# Side chains at the interface: a minibinder for a nuclease A inhibitor-like protein

The target was a nuclease A inhibitor-like protein from Oscillatoriales, or possibly one domain of it.

Target sequence: MNPINTPLTEQLAELTNRLFWLSESEFPFQVIIWDTDRVTIEQLLKLTYHPPNTPVQTLTIHEFFAPALEGLGSFSYLLDQALIGRYRILYNYLTYYLDNIKVYRVGTHPIYIYIMGITRDENLAGIATQIIETIPQSSRIHPQ

Starting 63-residue minibinder: MSQIERIKAFLREKNPELYRELVRELERMRREGRDSEEDISRLAREFIRKIYRFVQEERERNQ

Structure prediction before any mutation:
């Protein structure tokens, strides 16, 4: 139960306590809040301390969580059910309390993930993690 | 069926080499007395990460 007076960032920290995003990697989440209600890609990279030419891709929150929560013919049935339950609670909380959520994939090795939406106080807030994709995408060459 | 048994069944069919590795590690953990629920859960996560990598490698080979 989320108490009425609990700040969103404190609640997110509780929901992500000792929680990791399990994929090829297993990184924890960090809670993020920014003093702005929108970002350009350039501003995102500055706020997150990435070089200005870092590649950025976007996903919906549904696309990010789908492999774990709706993984038809995939790995969801191999995951621990308690872990899936925690992902479901986190997903539901984010979608209920944040508007216009975007998932940013920043960089390539590792890929930094920022799941950010707009709070009722009109700040961008959410959570961040990292993922490793060990196998290079054969169709892409990274600018450097 | 427990998580570790689901992982074993998947690997037995899809990647026998990883299956044998998992079985050997489970046997080692039992001999060393490190087979608590937490220990088994940690091993399961390790092999889930290996499965993710294996599936990505298969996708690259089949393109």
């Amino acid at each position: 139960m989320n108490p009425i007076n609990t700040p969103l960032t404190e609640q997110l920290a509780e929901l992500t306590n000792r929680l990791f995003w399990l994929s090829e990697s297993e990184f924890p989440f960090q809670v993020i809040i920014w003093d702005t209600d929108r970002v350009t890609i350039e501003q995102l990279l500055k706020l997150t301390y990435h070089p200005p030419n870092t590649p950025v891709q976007t996903l919906t929150i549904h696309e990010f969580f789908a492999p774990a929560l709706e993984g038809l013919g995939s790995f969801s049935y191999l995951l621990d059910q308690a872990l899936i339950g925690r992902y479901r609670i986190l997903y539901n909380y984010l979608t209920y309390y944040l508007d216009n959520i975007k998932v940013y994939r920043v960089g390539t090795h590792p890929i930094y993930i920022y799941i950010m939406g707009i709070t009722r106080d009109e700040n961008l807030a959410g959570i961040a993690t990292q993922i490793i994709e060990t196998i290079p995408q054969s169709s892409r060459i990274h600018p450097q | 069926m427990s998580q570790i048994e689901r992982i074993k069944a998947f690997l037995r069919e899809k990647n026998p080499e990883l299956y044998r590795e998992l079985v050997r590690e489970l046997e080692r953990m039992r001999r060393e007395g490190r087979d608590s629920e937490e220990d088994i859960s940690r091993l399961a996560r390790e092999f889930i990460r290996k499965i993710y990598r294996f599936v990505q490698e298969e996708r690259e080979r089949n393109q």

The site combined a hydrophobic patch (target Leu22, Phe75, Leu78 and Leu79), an acidic stretch from Glu24 to Glu26, and a segment around Thr134. Binder helix 1 lay beside target Tyr77 and Leu78, while helix 3 spanned all three regions. All structures and binding effects described here were predicted by computation, and none was measured. Each round mutated the best design so far, the incumbent.

## Round 1

The binder received p.Ile7Gln + p.Ile48Val + p.Glu60Tyr. Ile7 had touched target Leu78, Ile48 had met the patch's leucines, and Glu60 had grazed the region around target Pro136. The modelled interaction got weaker. No reliable pose emerged, but lost hydrophobic contact was a plausible cause.

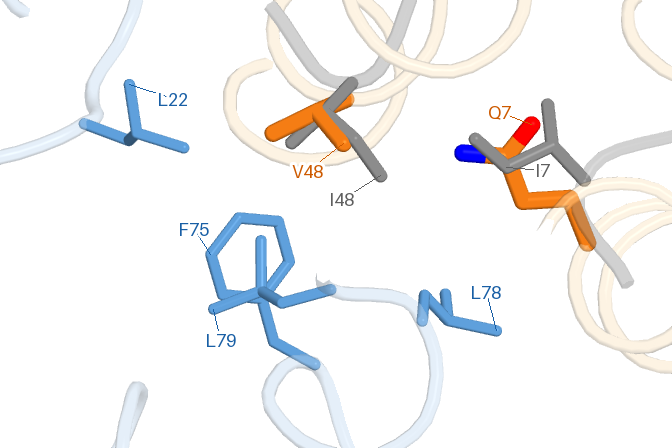
Binder p.Ile48Val + p.Ile7Gln near target Leu22, Phe75, Leu78 and Leu79, with old side chains gray, new ones orange and target residues blue. The close-ups each come from a single predicted structure, whose polar contacts are dashed; the text counts only contacts that most of the models share.

## Round 2

In p.Ile48Ala + p.Tyr52Met, the leucine-facing Ile48 changed along with Tyr52, which had rested against target Ser23, Glu24 and Phe75. This was a far poorer predicted binder, with uncertain placement. Both replacements were smaller and may have left the patch poorly covered.

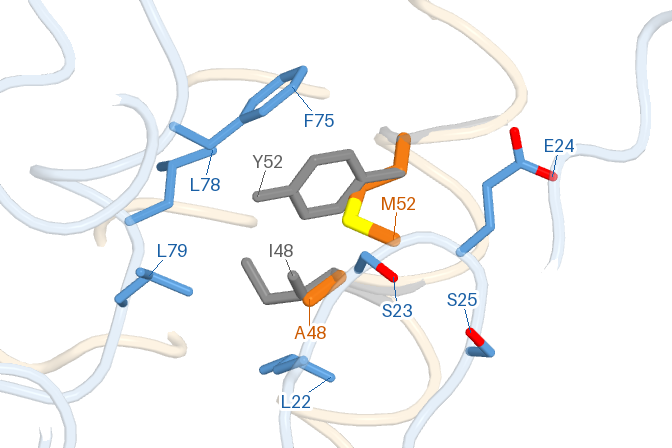
Binder p.Ile48Ala + p.Tyr52Met, overlaid on the earlier pose near target Leu22, Phe75 and Leu78.

## Round 3

Next came p.Gln3His + p.Arg49Asn + p.Val55Tyr. Gln3 had hydrogen-bonded to the target's Leu78 backbone, Arg49 had formed a salt bridge with its Glu26, and Val55 had touched its Phe75. The predicted effect was strongly negative. Without a dependable pose the cause stayed open, although neutral asparagine could not have kept the salt bridge.

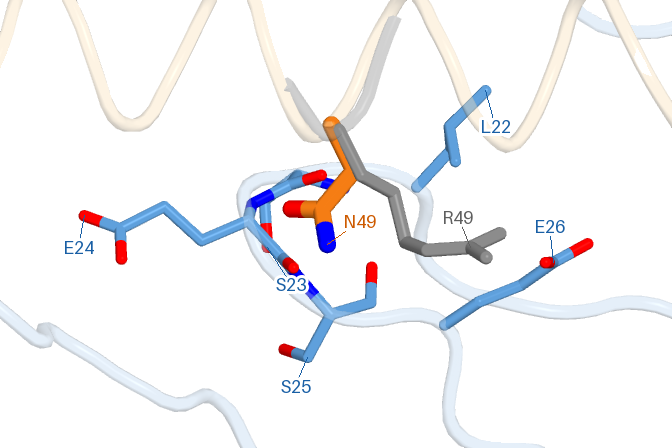
Binder p.Arg49Asn, overlaid on the earlier pose beside target Leu22 through Glu26.

## Round 4

The pair p.Arg6Met + p.Arg53Met replaced Arg6, a hydrogen-bond donor to the target's Tyr77 backbone, and Arg53, which lay against target Glu24 and Thr134. Binding was predicted to weaken greatly. The pose was unresolved, but methionine's lack of charge and donor groups may have mattered.

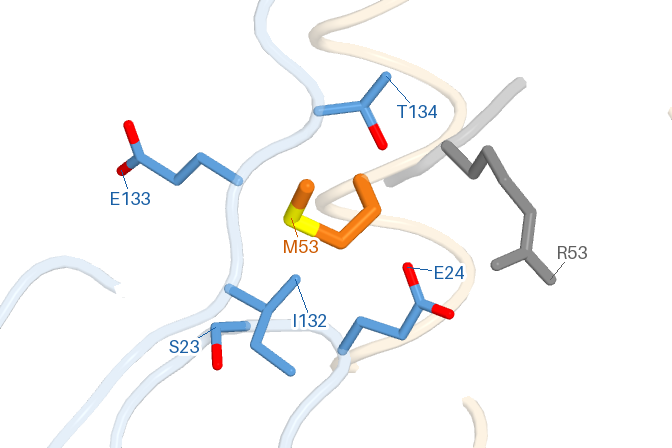
Binder p.Arg53Met near target Glu24, Glu133 and Thr134.

## Round 5

The conservative set p.Gln3Asn + p.Arg49Lys + p.Glu57Asp altered partners of target Leu78 and Asp80, of Glu26, and of Ile135, respectively. The result was a poorer predicted binder. Asn3 kept the backbone hydrogen bond and Lys49 the salt bridge, but Asn3 lost target Asp80 and Asp57 had no stable partner. Shorter reach may have outweighed gains elsewhere, including a hydrogen bond from Arg53 to target Thr134.

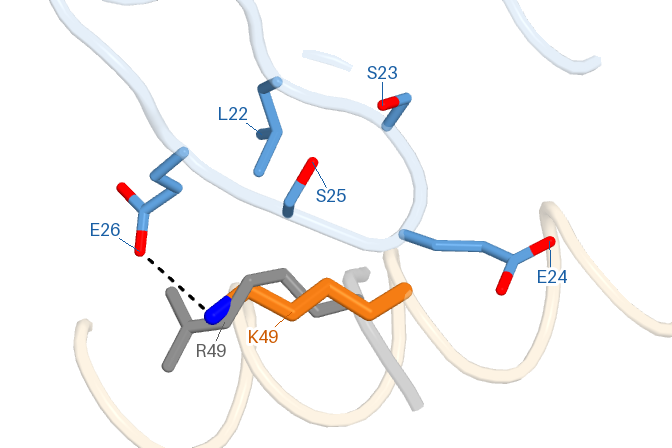
Binder p.Arg49Lys beside target Leu22 through Glu26.

## Round 6

With p.Arg45Lys + p.Arg53Gln + p.Glu57Gln, the changes fell on a salt bridge to target Glu26 (Arg45) and contacts with target Glu24 and Thr134 (Arg53) and Ile135 (Glu57). The modelled interaction became much weaker. No trustworthy pose remained, and losing arginines beside the acidic stretch was one possible reason.

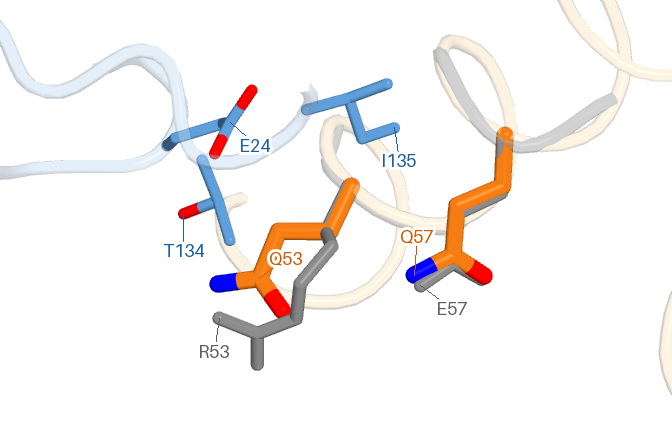
Binder p.Arg53Gln + p.Glu57Gln, overlaid on the earlier pose near target Glu24, Thr134 and Ile135.

## Round 7

The mutations p.Arg6Phe + p.Arg49Leu + p.Glu57Asp replaced partners of target Tyr77, Glu26 and Ile135, respectively. Predicted binding weakened sharply. The variant could not be placed reliably, perhaps because nonpolar side chains could supply neither Arg6's hydrogen bond nor Arg49's salt bridge.

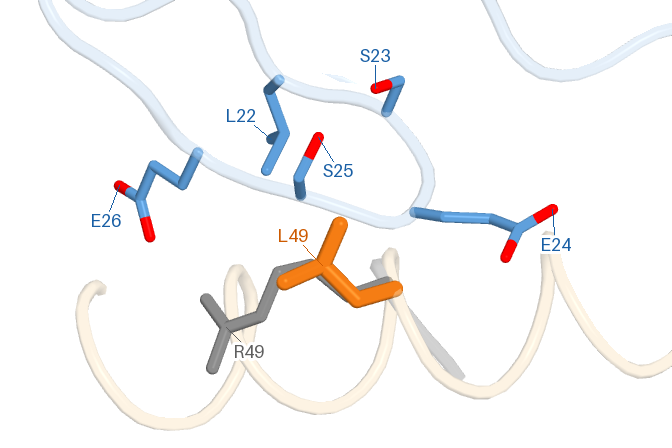
Binder p.Arg49Leu, overlaid on the earlier pose beside target Leu22 through Glu26.

## Round 8

Before p.Ile7Met + p.Arg53Met + p.Glu60Ile, Ile7 had contacted target Leu78, Arg53 had met target Glu24 and Thr134, and Glu60 had been peripheral. The predicted effect was heavily negative, and the pose uncertain. Arg53 had now been removed in several large losses, which suggested its importance without isolating it.

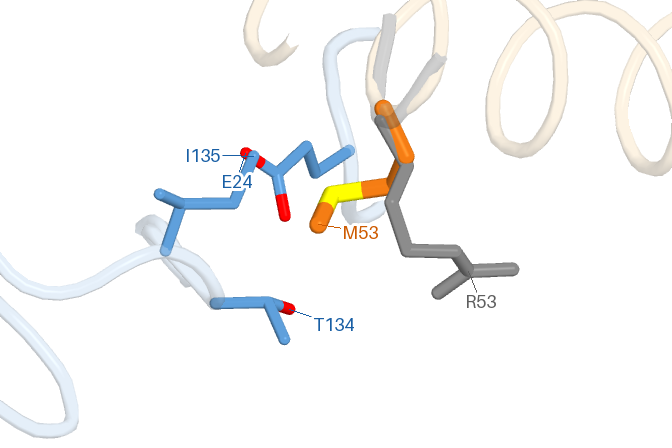
Binder p.Arg53Met, overlaid on the earlier pose near target Glu24, Thr134 and Ile135.

## Round 9

The single mutation p.Glu57Tyr changed a helix 3 residue resting on target Ile135. Predicted binding was essentially unchanged, and the starting design remained the incumbent. Tyr57 touched the same residue, so this contact apparently did not require a negative charge.

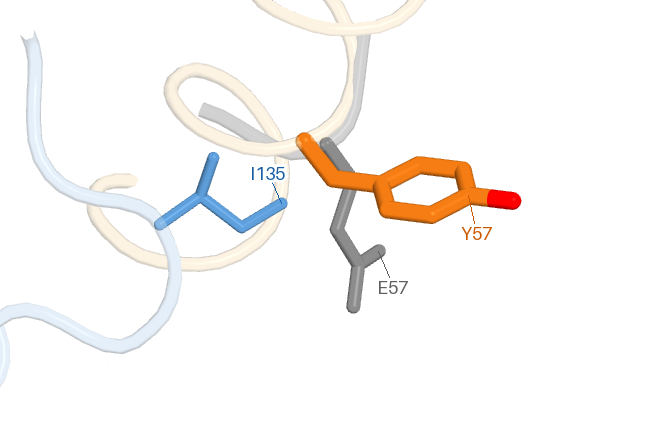
Binder p.Glu57Tyr beside target Ile135.

## Round 10

Also on helix 3, p.Val55Met changed a neighbour of target Phe75. It was predicted to strengthen binding greatly, and the variant became the incumbent. Met55 still touched Phe75, which gained binder Ile48 as a partner and lost Ile51, while binder Arg45 left target Leu22. The longer, flexible methionine probably fitted the ring better, though the contacts alone did not explain so large a gain.

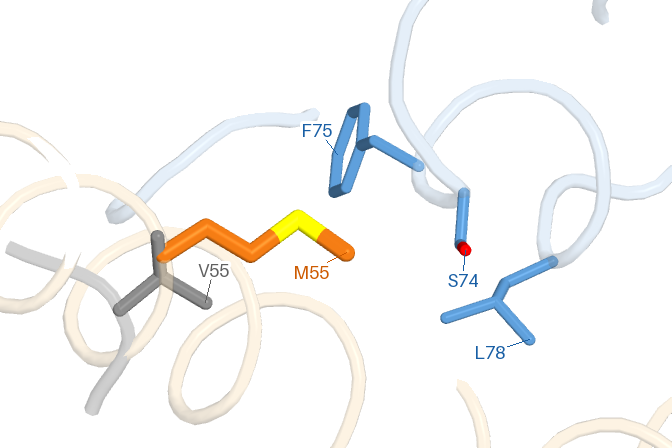
Binder p.Val55Met near target Ser74, Phe75 and Leu78.

## Round 11

In p.Ile7Val + p.Met55Ala, the side chains facing target Leu78 and Phe75 were shortened. This made a much poorer predicted binder. Val7 only grazed Leu78, Ala55 still touched Phe75, and the neighbouring contact shifts of round 10 reversed. Both smaller residues probably buried less hydrophobic surface.

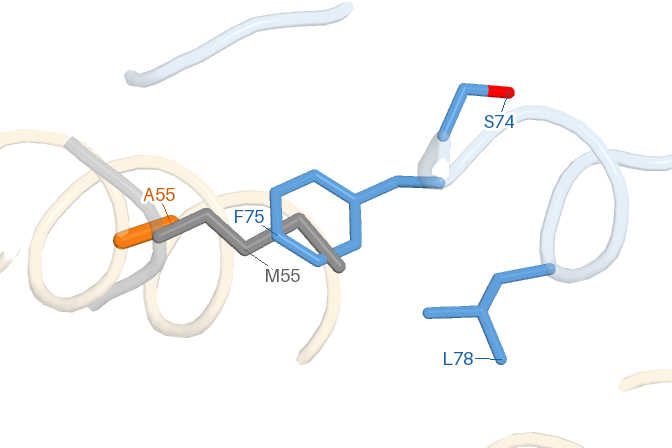
Binder p.Met55Ala near target Ser74, Phe75 and Leu78.

## Round 12

The pair p.Ile48Leu + p.Tyr52Phe revisited Ile48, on the hydrophobic patch, and Tyr52, against target Ser23, Glu24 and Phe75. The modelled interaction got stronger, so both mutations joined Met55 in the incumbent. Leu48 kept target Leu22, Phe75 and Leu78 but lost Leu79, while Phe52 added target Pro67. Reshaping one side chain and removing the other's hydroxyl may have refined the fit while preserving the bulk lost in round 2.

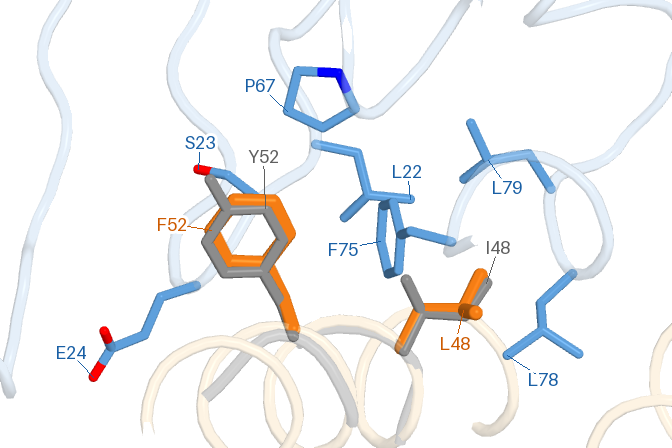
Binder p.Ile48Leu + p.Tyr52Phe near target Leu22, Pro67, Phe75 and Leu78.

## Round 13

On helix 1, p.Gln3Arg + p.Arg6Phe replaced residues hydrogen-bonded to the target backbone, Gln3 at Leu78 and Arg6 at Tyr77 and now Leu79. Binding was predicted to weaken severely. No convincing pose was found, but disruption of those bonds was a reasonable suspect.

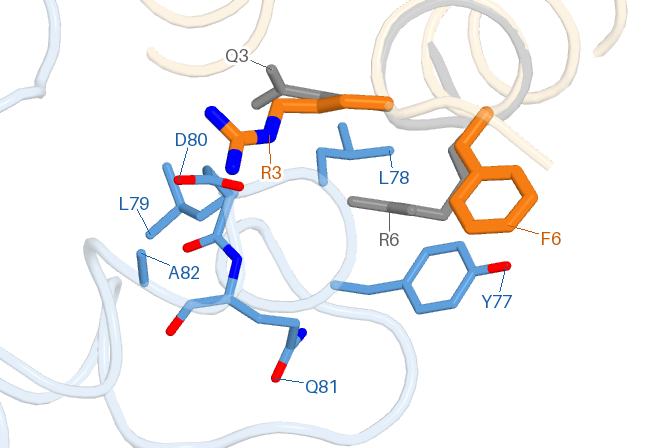
Binder p.Gln3Arg + p.Arg6Phe, overlaid on the earlier pose beside target Tyr77 through Ala82.

## Round 14

The mutations p.Arg45Glu + p.Phe52Met changed a salt-bridge partner of target Glu26 and the ring against target Pro67 and Phe75. The predicted effect was large and negative, leaving the placement unclear. Repulsion from Glu26, loss of the ring, or both could have been responsible.

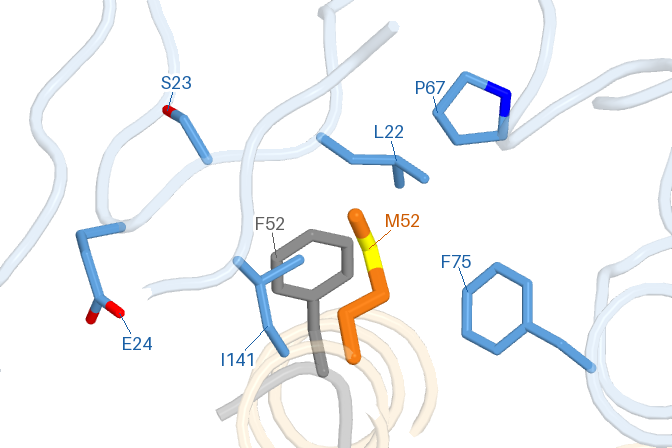
Binder p.Phe52Met near target Ser23, Glu24, Pro67 and Phe75.

## Round 15

Late in helix 3 came p.Gln56Glu + p.Arg59Tyr + p.Glu60Arg. In the incumbent, Gln56 and Arg59 only brushed target Gln137, while Glu60 contacted target Ile135. The modelled interaction got far weaker, with no reliable pose. Those light contacts hardly explained the loss, although Glu56 may have been repelled by target Glu24.

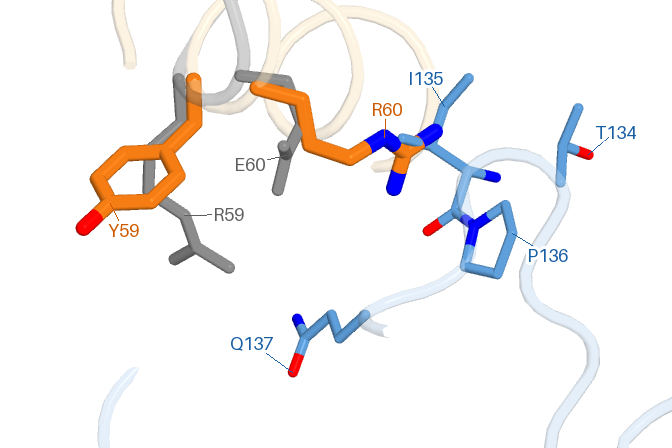
Binder p.Arg59Tyr + p.Glu60Arg, overlaid on the earlier pose beside target Thr134 through Gln137.

## Round 16

The set p.Phe10Tyr + p.Gln56Arg + p.Glu60Arg changed residues next to target Leu78, Gln137 and Ile135, respectively. The predicted effect was positive, and all three mutations were kept. Tyr10 stayed on target Leu78, and Arg60 met target Pro136. Arg56 formed a salt bridge with target Glu24, touched Glu133 and hydrogen-bonded to the Thr134 backbone. Binder Ile51 regained target Phe75, while Glu57 lost target Ile135. Arg56 offered the likeliest explanation, consistent with round 15, but it was never tested alone.

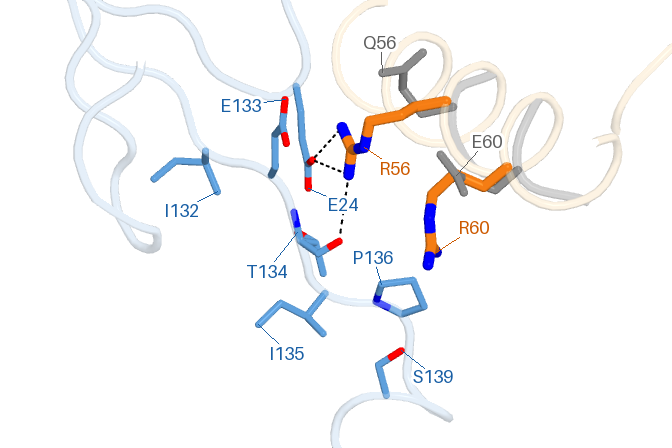
Binder p.Gln56Arg + p.Glu60Arg near target Glu24, Glu133, Thr134 and Pro136.

## What the target wants from a binder

The best design came from round 16 and was a far better predicted binder than the start. It carried p.Phe10Tyr + p.Ile48Leu + p.Tyr52Phe + p.Val55Met + p.Gln56Arg + p.Glu60Arg.

Final sequence: MSQIERIKAYLREKNPELYRELVRELERMRREGRDSEEDISRLAREFLRKIFRFMREERRRNQ

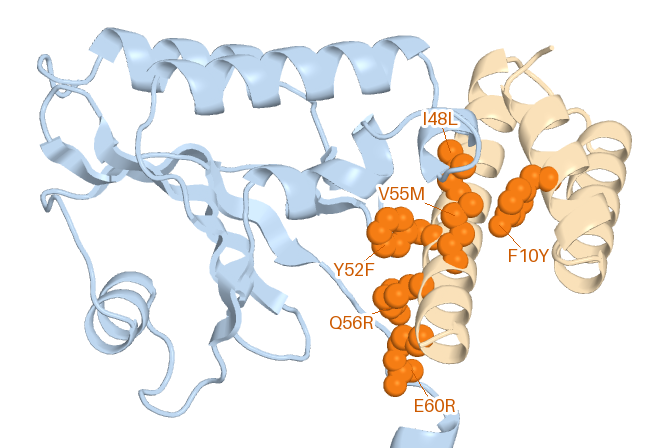
The final complex, with the target pale blue, the binder pale orange and side chains that differ from the start as orange spheres.

The predictions favored substantial hydrophobic side chains over the patch around target Phe75 and Leu78: binder Leu48, Ile51, Phe52 and Met55, with an aromatic ring at position 10. Only Met55 had its benefit isolated. They also favored arginines at binder positions 45, 49, 53 and 56, facing target Glu24 and Glu26, and the hydrogen-bond donors Gln3 and Arg6 along the target backbone from Tyr77 to Leu79. Binder position 57 tolerated tyrosine.

The predictions argued against shrinking binder positions 7, 48 and 55, removing the ring at 52, making position 6 nonpolar, and removing or reversing positive charge near the acidic stretch. These warnings all came from combined mutations, so each position's share remained uncertain.